# Tuning a minibinder against a TNase-like protein

The target is a TNase-like domain-containing protein from Chloroflexota: MTMRYALIVLLLSLLACHSGESRVLTSEPCQTTLCCTACRPVTVGKTIDGDTIDSNEGRIRLFGIDAPEIGEPCYGEAKTELRKLSGNRIRVEEGPRSTDNFQRLLYYAYTESGESIDEHLIAKGLAEAWRRDGQHKDHLISVQKLSLRSEKGCLWK

The starting design is a 66-residue minibinder: QPMPPALYFRLLRRIRYFLLLQNGGGNPAARRRRRRARDRLPPQYDEQDMAEDLAELIRHHRRHQQ

This is the structural model for those sequences.
């Protein structure tokens, strides 16, 4: 295996990295692009709506999304999906702020297996990506753009 | 591409609730309306976010007139 072959393999690896960067934000073993298997677990209970859930630490508002409120189209679907994804425990990741102006806890949320709940809800057309800030803002916006083009999910019809 | 109806109504909702927060009154009904609006806006929604939502509605309206 000469230096010539090592250079070719290196160049091919660089090309693969360029095409793969937008799909995986971490090297975690999970099925969503955004994933956190090491994030801190939290016990959760009642689902309030598609972006709000009660927990043993207080009321959690999902940082990366804005879901329909009661009385809006898609409220029931979004709430049901959050409840399904959450089960009894989620994993949480802090964003740029710990609480909102209403004293809710702000977290990006993950399933117990580490799959992003924020990303799932956007991909299914049940929530909009929060556009202003946060470490996952650009990724979540790109998920929304792809999901919107499908014209399937409740919010995209 | 036309804006889906659900998204259109969400933009209007956010703008309406933000404007309700700006229109203060001391009476109990006004305070209840403001509390409801605060509970239903995205976290940290401010005047810049409202301006961006309004701009998107204007762009959508202009596309529909063509």
């Amino acid at each position: 295996m000469t230096m010539r072959y090592a250079l070719i393999v290196l160049l091919l690896s660089l090309l693969a990295c360029h095409s793969g960067e937008s799909r995986v934000l971490t090297s975690e073993p999970c099925q969503t692009t955004l994933c956190c298997t090491a994030c801190r677990p939290v016990t959760v209970g009642k689902t309030i709506d598609g972006d709000t859930i009660d927990s043993n630490e207080g009321r959690i508002r999902l940082f990366g999304i804005d879901a329909p409120e009661i009385g809006e189209p898609c409220y029931g679907e979004a709430k049901t999906e959050l409840r399904k994804l959450s089960g009894n425990r989620i994993r949480v990741e802090e964003g740029p702020r710990s609480t909102d102006n209403f004293q809710r806890l702000l977290y990006y949320a993950y399933t117990e297996s580490g799959e992003s709940i924020d990303e799932h809800l956007i991909a299914k057309g049940l929530a909009e990506a929060w556009r202003r800030d946060g470490q996952h803002k650009d990724h979540l916006i790109s998920v929304q753009k792809l999901s919107l083009r499908s014209e399937k999910g409740c919010l995209w019809k | 591409q036309p804006m889906p109806p659900a998204l259109y109504f969400r933009l209007l909702r956010r703008i309406r609730y933000f404007l309700l927060l700006q229109n203060g009154g001391g009476n109990p009904a006004a305070r209840r309306r403001r509390r409801r609006a605060r509970d239903r806006l995205p976290p940290q929604y401010d005047e810049q976010d409202m301006a961006e939502d309004l701009a998107e509605l204007i762009r959508h309206h202009r596309r529909h007139q063509q």

The site on the target includes an acidic group (D66, E69, E72, E128), a largely nonpolar patch (P73, L148, L155, W156), and loops bearing aromatic and basic side chains (R97, F102, W130, R131, R132). The binder's first helix meets the nonpolar patch and the acids, while its second helix, the following loop and its third helix reach the aromatic and basic residues.

All structures and effects on binding here are computed, not measured, and reflect how a structure prediction model judges the interface. Each mutant is compared with the parent sequence, the best design so far. Mutated positions always belong to the binder, and the residues they contact belong to the target.

## The first helix and its surroundings

The first mutant changes P to D at position 4 and D to P at position 39. P4 rests against the target's W156 and K157, while D39 only grazes E69, F102 and R104. Predicted affinity falls, and the binder can no longer be placed with confidence. A charge beside tryptophan could be unfavorable, as could a proline in the second helix, but the two effects cannot be separated.

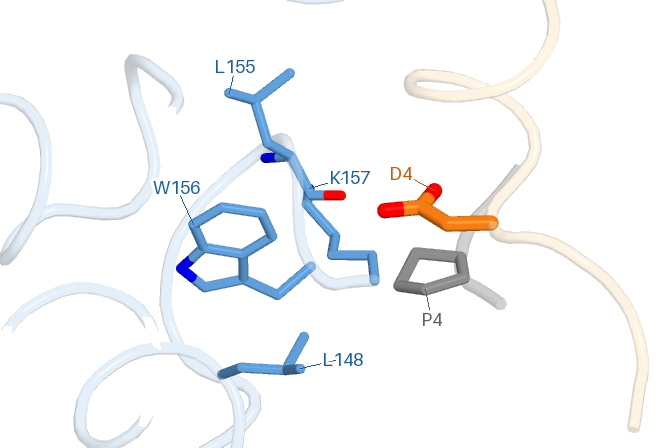
P to D at position 4, with the old side chain in gray, the new one in orange, and target residues L148, L155, W156 and K157 in blue. Here and below, any dashes link polar atoms that lie close in one sampled model; the text goes by what most predictions agree on, which may be fewer bonds.

Next comes A to V at position 6, where alanine touches the target's P73 and L155. The mutant ranks higher and becomes the parent sequence. Valine keeps the same partners and probably fills the nonpolar space between them better, even though the binder's R10 and P43 give up some contacts.

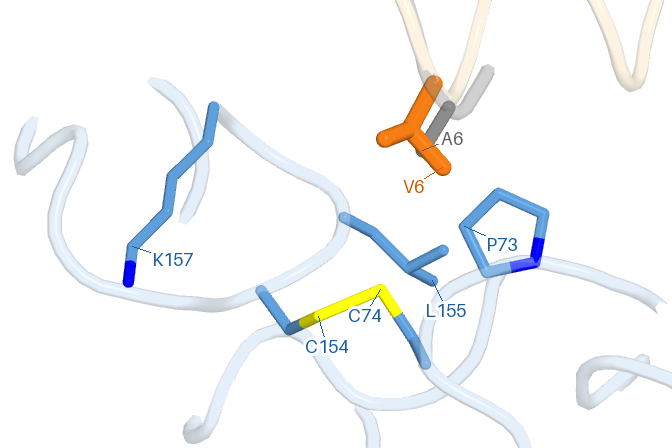
A to V at position 6, among target residues P73, L155 and K157.

R to N at position 13 replaces an arginine that forms a salt bridge with the target's E72. Predicted affinity rises, and N13 is carried forward. Asparagine makes no lasting contact with the target, so the contacts do not explain the gain. A salt bridge in a model is not necessarily worth keeping.

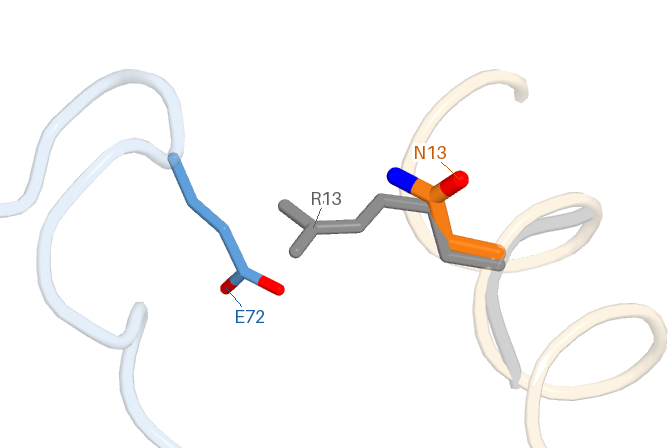
R to N at position 13, beside target residue E72.

R to M at position 10 alters a residue that bridges to the target's D66, E72 and E128 and hydrogen-bonds to the D66 backbone. The result is a poorer predicted binder. Methionine settles against P68 and L155, and the binder's N13 and R14 pick up E72 and D66, respectively. These contacts apparently cannot replace an arginine seated among the acids.

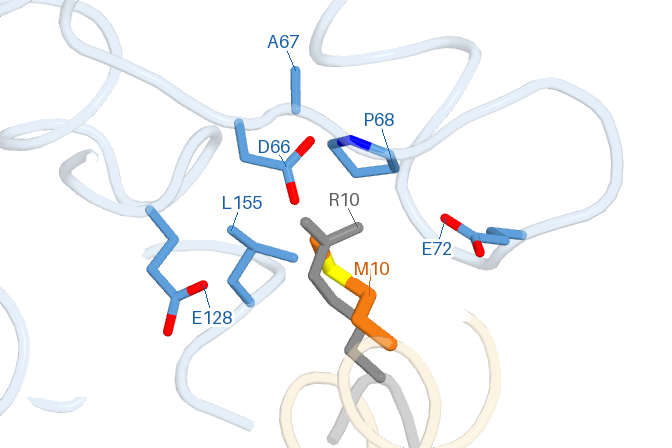
R to M at position 10, with target residues D66, P68, E72, E128 and L155.

One mutant combines P to M at position 4, V to F at position 6, P to L at position 43 and E to G at position 52. P4 and V6 cover the target's nonpolar patch and K157, P43 touches D100, and E52 pairs with R131. Predicted affinity falls sharply, with no reliable placement of the binder. Phenylalanine may crowd the patch, or glycine may loosen the third helix, but no single mutation can be blamed.

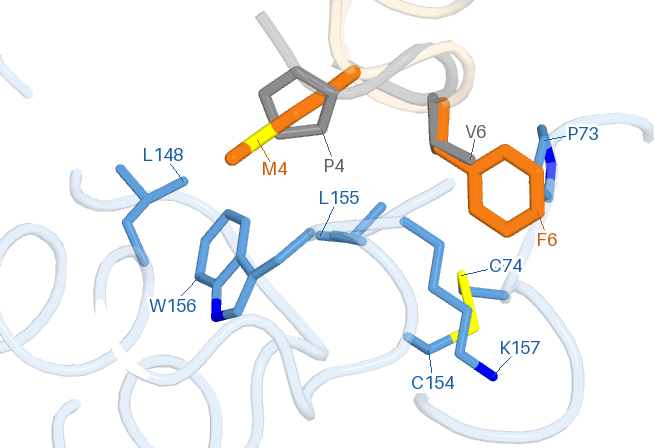
V to F at position 6 and P to M at position 4, near target residues P73, L148, L155 and W156.

## The third helix and the target's loops

Q to E at position 48 adds a negative charge where glutamine just brushes the target's R132. The ranking is essentially unchanged, so the parent sequence stays. Glutamate hardly reaches R132 either, which suggests that opposite charges offer little without close contact.

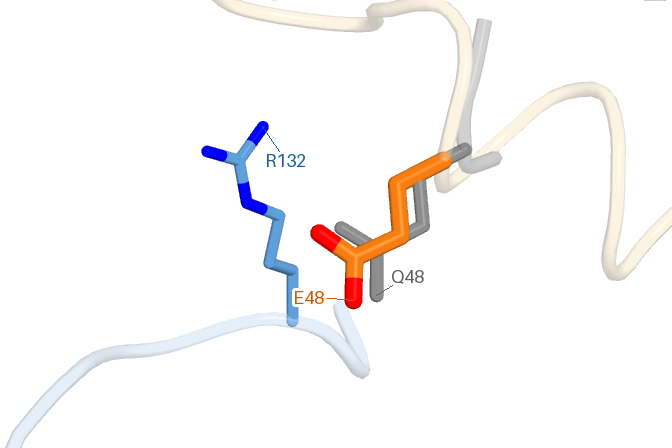
Q to E at position 48, near target residue R132.

A helical turn along, E to H at position 52 replaces the salt-bridge partner of the target's R131. Predicted affinity holds about level, and E52 remains. Histidine lies against R131 and hydrogen-bonds to it, perhaps an even trade for the charge pair.

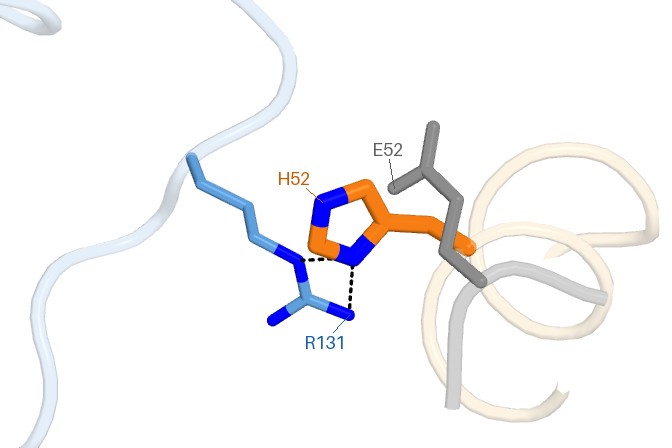
E to H at position 52, beside target residue R131.

The next mutant carries L to I at position 7, D to E at position 46, Q to L at position 48 and D to L at position 49. L7 contacts the target's E128, L155 and W156, while D46 and D49 form salt bridges with R132 and Q48 skims it. This is expected to be a much weaker binder, and its position on the target is uncertain. Disturbed pairing with R132 is one possible cause, and isoleucine's lower preference for helices is another.

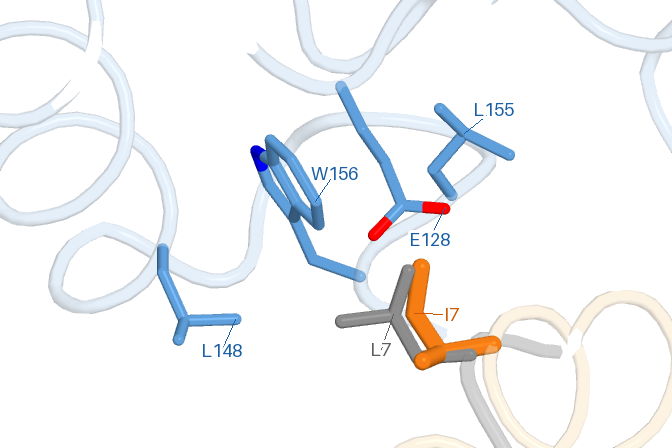
L to I at position 7, with target residues E128, L148, L155 and W156.

Q to M at position 44 changes a loop residue that leans on the target's W130. The mutant ranks about the same and is not kept. Methionine touches R97 as well as W130, so an added contact need not bring a predicted gain.

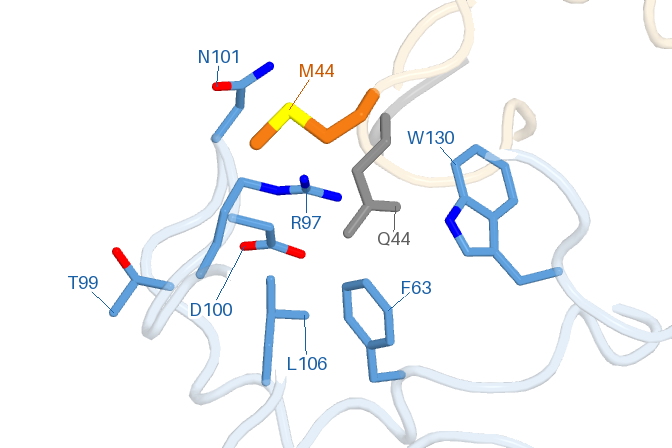
Q to M at position 44, among target residues R97, D100, L106 and W130.

In the second helix, R to F at position 38 replaces an arginine lying against the target's F102. Predicted affinity barely moves, and R38 stays. The new ring also meets F102, suggesting that this spot has no particular preference for an aromatic partner.

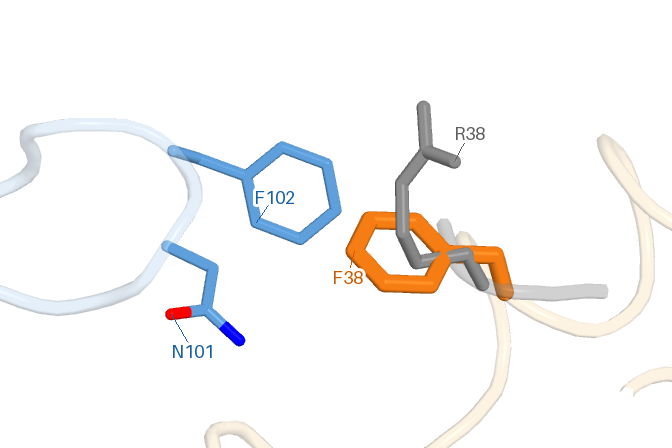
R to F at position 38, next to target residues N101 and F102.

Q to I at position 44 comes together with D to W at position 46. In the parent sequence, Q44 touches the target's W130 and D46 pairs with R132. The mutant ranks far lower and yields no trustworthy bound arrangement. Tryptophan cannot preserve the salt bridge, a plausible cost, although isoleucine may also strain the loop.

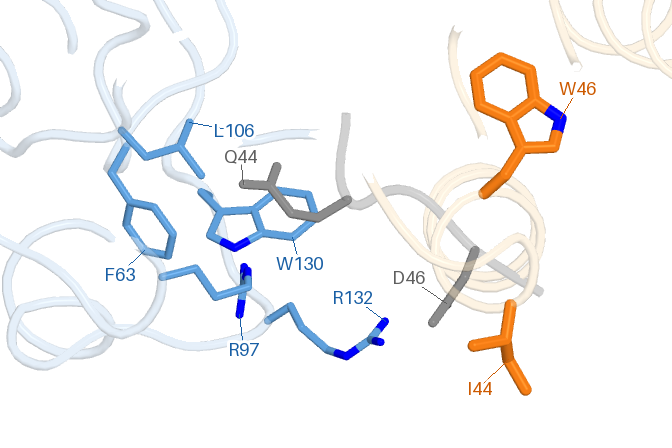
Q to I at position 44 and D to W at position 46, overlaid on the parent's pose with target residues R97, W130 and R132.

## The target's acidic and basic patches

R to Q at position 10 is paired with R to Y at position 14. R10 engages the target's D66, E72 and E128, while R14 bridges to E128 but sits near the like-charged R131. The mutant is a far poorer predicted binder, with no dependable pose. Losing both positive charges beside the acids probably outweighs any relief of repulsion from R131.

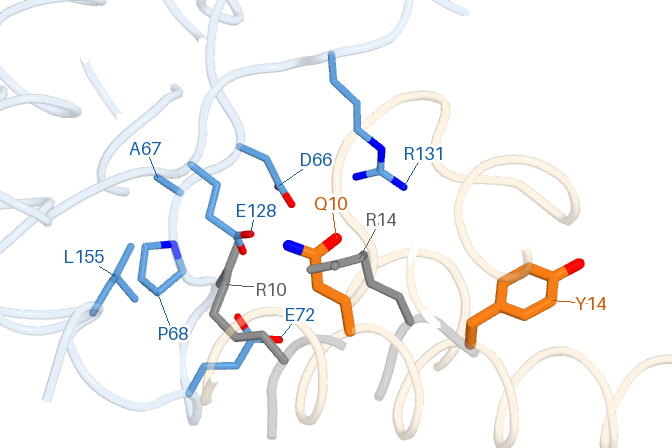
R to Q at position 10 and R to Y at position 14, overlaid on the parent's pose with target residues D66, E72, E128 and R131.

Another mutant changes D to E at position 39 and D to S at position 49. D39 lightly touches the target's E69 and F102, and D49 has a salt bridge with R132. Predicted affinity rises, and both mutations enter the parent sequence. Neither new side chain makes much contact, but the binder's R40 now rests on E69 and its Q48 on R132. The benefit may come through these neighbors, and it cannot be assigned to either mutation.

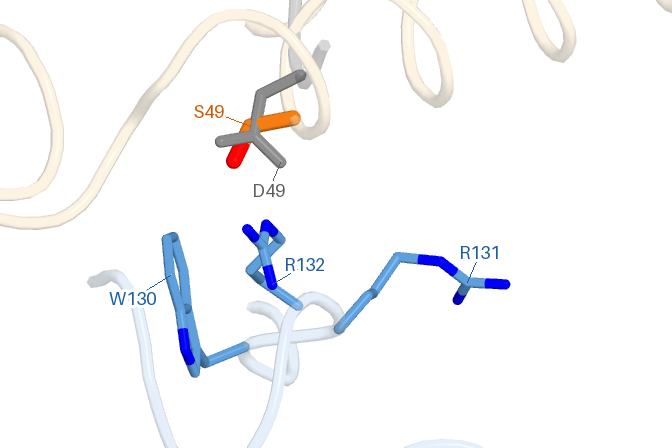
D to S at position 49, near target residues W130, R131 and R132.

The next combination is L to R at position 7, R to Y at position 14, R to A at position 40 and P to K at position 43. L7 lies against the target's E128, L155 and W156, R14 pairs with E128, R40 touches E69, and P43 meets R61, D100 and F102. Predicted affinity drops steeply, and the modelled complex is too uncertain to read. Charges replace nonpolar residues while arginines facing acids disappear, and either could contribute.

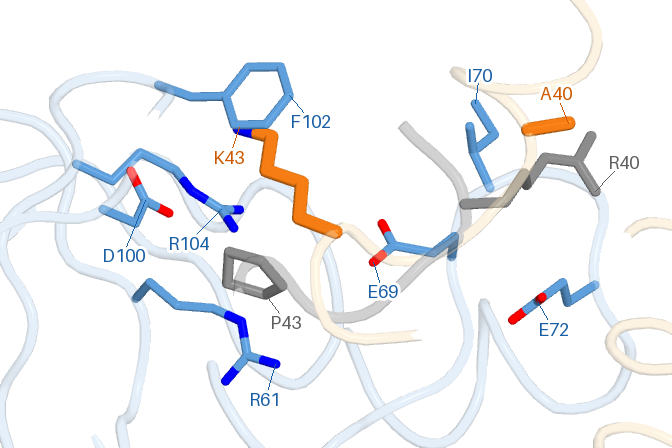
P to K at position 43 and R to A at position 40, with target residues R61, E69, D100 and F102.

E to D at position 39 accompanies P to L at position 43. E39 grazes the target's E69, and P43 nestles against R61, D100 and F102. This mutant ranks lower. D39 remains peripheral, while leucine keeps D100 and F102 but loses R61. Proline may hold the loop in a useful shape, though the reversal at position 39 could also matter.

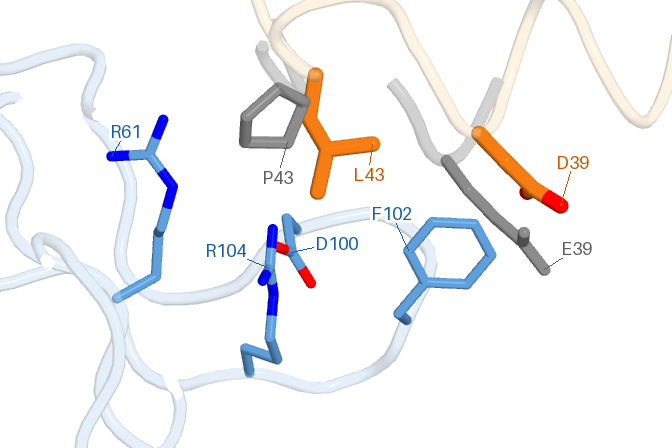
P to L at position 43 and E to D at position 39, near target residues R61, D100, F102 and R104.

The same E to D at position 39, at the edge of the target's E69, is now joined by R to K at position 10, where arginine engages D66, E72 and E128. A much weaker binder is expected. Lysine keeps salt bridges with D66 and E128 and touches A67 and P68, but loses E72 and the hydrogen bond to the D66 backbone. Arginine's broad guanidinium group may therefore supply geometry that charge alone cannot, although the lysine is not tested by itself.

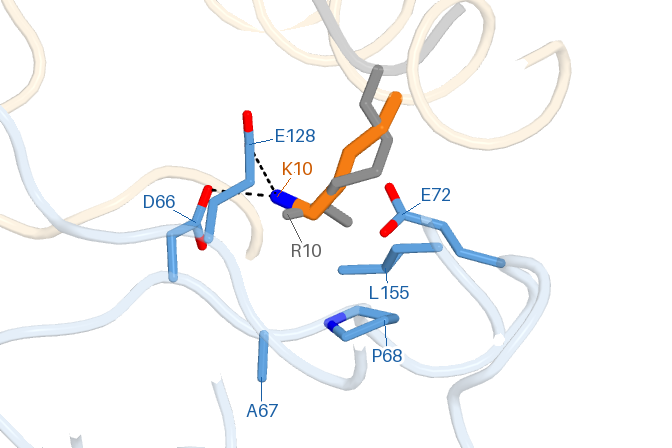
R to K at position 10, among target residues D66, A67, P68, E72 and E128.

## Along the first helix and across to the loop

F to V at position 9 shrinks a side chain that has no consistent contact with the target. Predicted affinity is about the same, and F9 is retained. Valine finds no partner either, as befits a peripheral position.

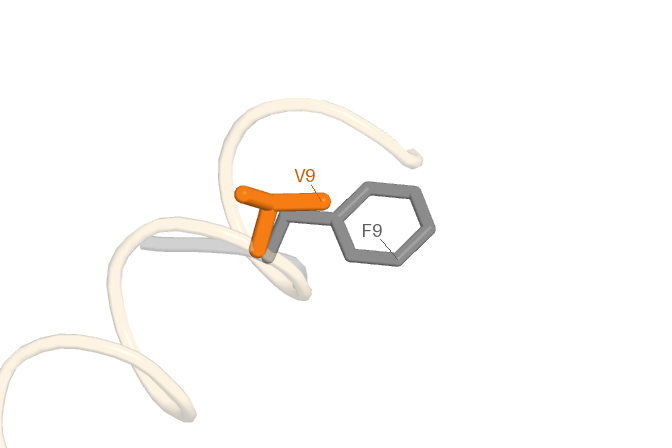
F to V at position 9, with no target residue close enough to be drawn.

R to G at position 14 removes a side chain that forms a salt bridge with the target's E128. The mutant ranks far lower, and no convincing pose emerges. This single mutation ties the loss to position 14, but the cause could be the missing charge, glycine's tendency to destabilize a helix, or both.

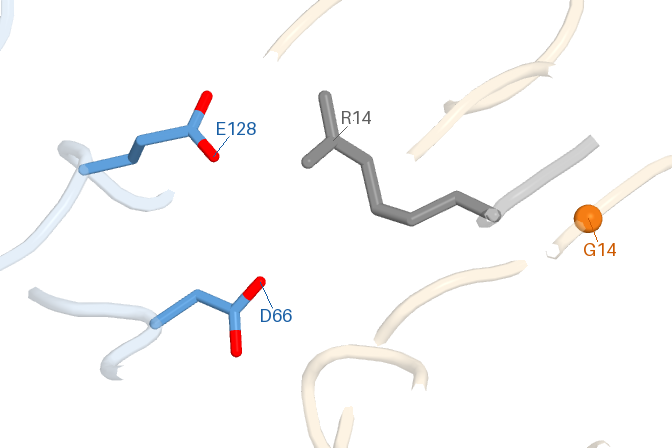
R to G at position 14, overlaid on the parent's pose with target residues D66 and E128.

A further mutant combines L to M at position 7, R to A at position 38, Q to G at position 44 and Q to E at position 48. L7 contacts the target's E128, L155 and W156, R38 brushes F102, Q44 hydrogen-bonds to R97 and touches W130, and Q48 hydrogen-bonds to R132. It is a better predicted binder and becomes the parent sequence. M7 lies against W156, A38 against F102 and E48 against R132. G44 makes little contact, but the backbone of the binder's P43 gains a hydrogen bond to R97. Glycine may let the loop adjust, though the gain belongs to the combination.

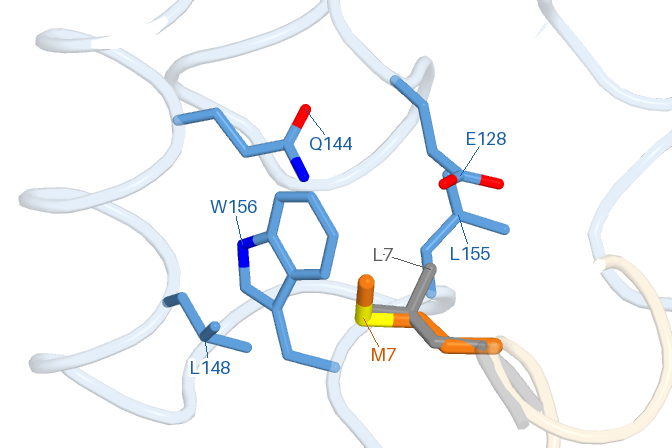
L to M at position 7, with target residues E128, L148, L155 and W156.

## The whole interface

The best design overall, which ranks far higher than the start, carries V6, M7, N13, A38, E39, G44, E48 and S49: QPMPPVMYFRLLNRIRYFLLLQNGGGNPAARRRRRRAAERLPPGYDEESMAEDLAELIRHHRRHQQ

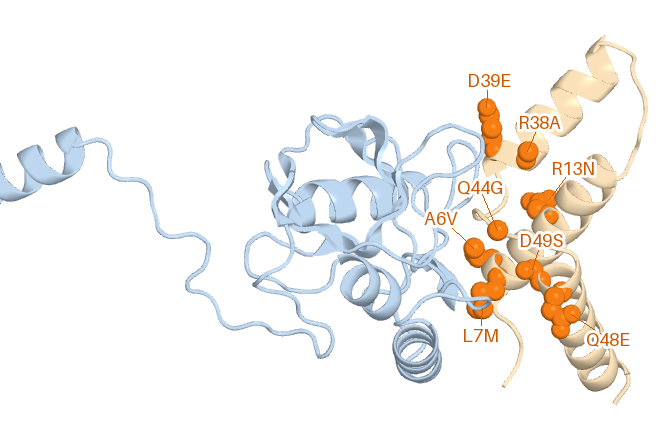
The final complex, with the target in pale blue, the binder in pale orange, and side chains that differ from the start as orange spheres.

The final interface is modelled with confidence. The predictions favor arginine at binder positions 10 and 14, with R10 reaching the target's D66, E72 and E128, and R14 pairing with E128. Beside them, they favor moderately sized nonpolar residues: valine at position 6 against the target's P73 and L155, with P4 and M7 against W156.

Across the site, the favored design keeps R40 by the target's E69 and E72, P43 against R61 and D100, and D46 paired with R132, although the evidence for these comes only from combined mutations. Binder positions 9, 38, 44, 48 and 52 accept other side chains, and positions 13 and 49 need no salt bridge.

The predictions argue against replacing R10, even with lysine, and against glycine at position 14. More tentatively, they discourage replacing the prolines at positions 4 and 43, changing D46, or putting a charge or a bulky ring against the target's nonpolar patch.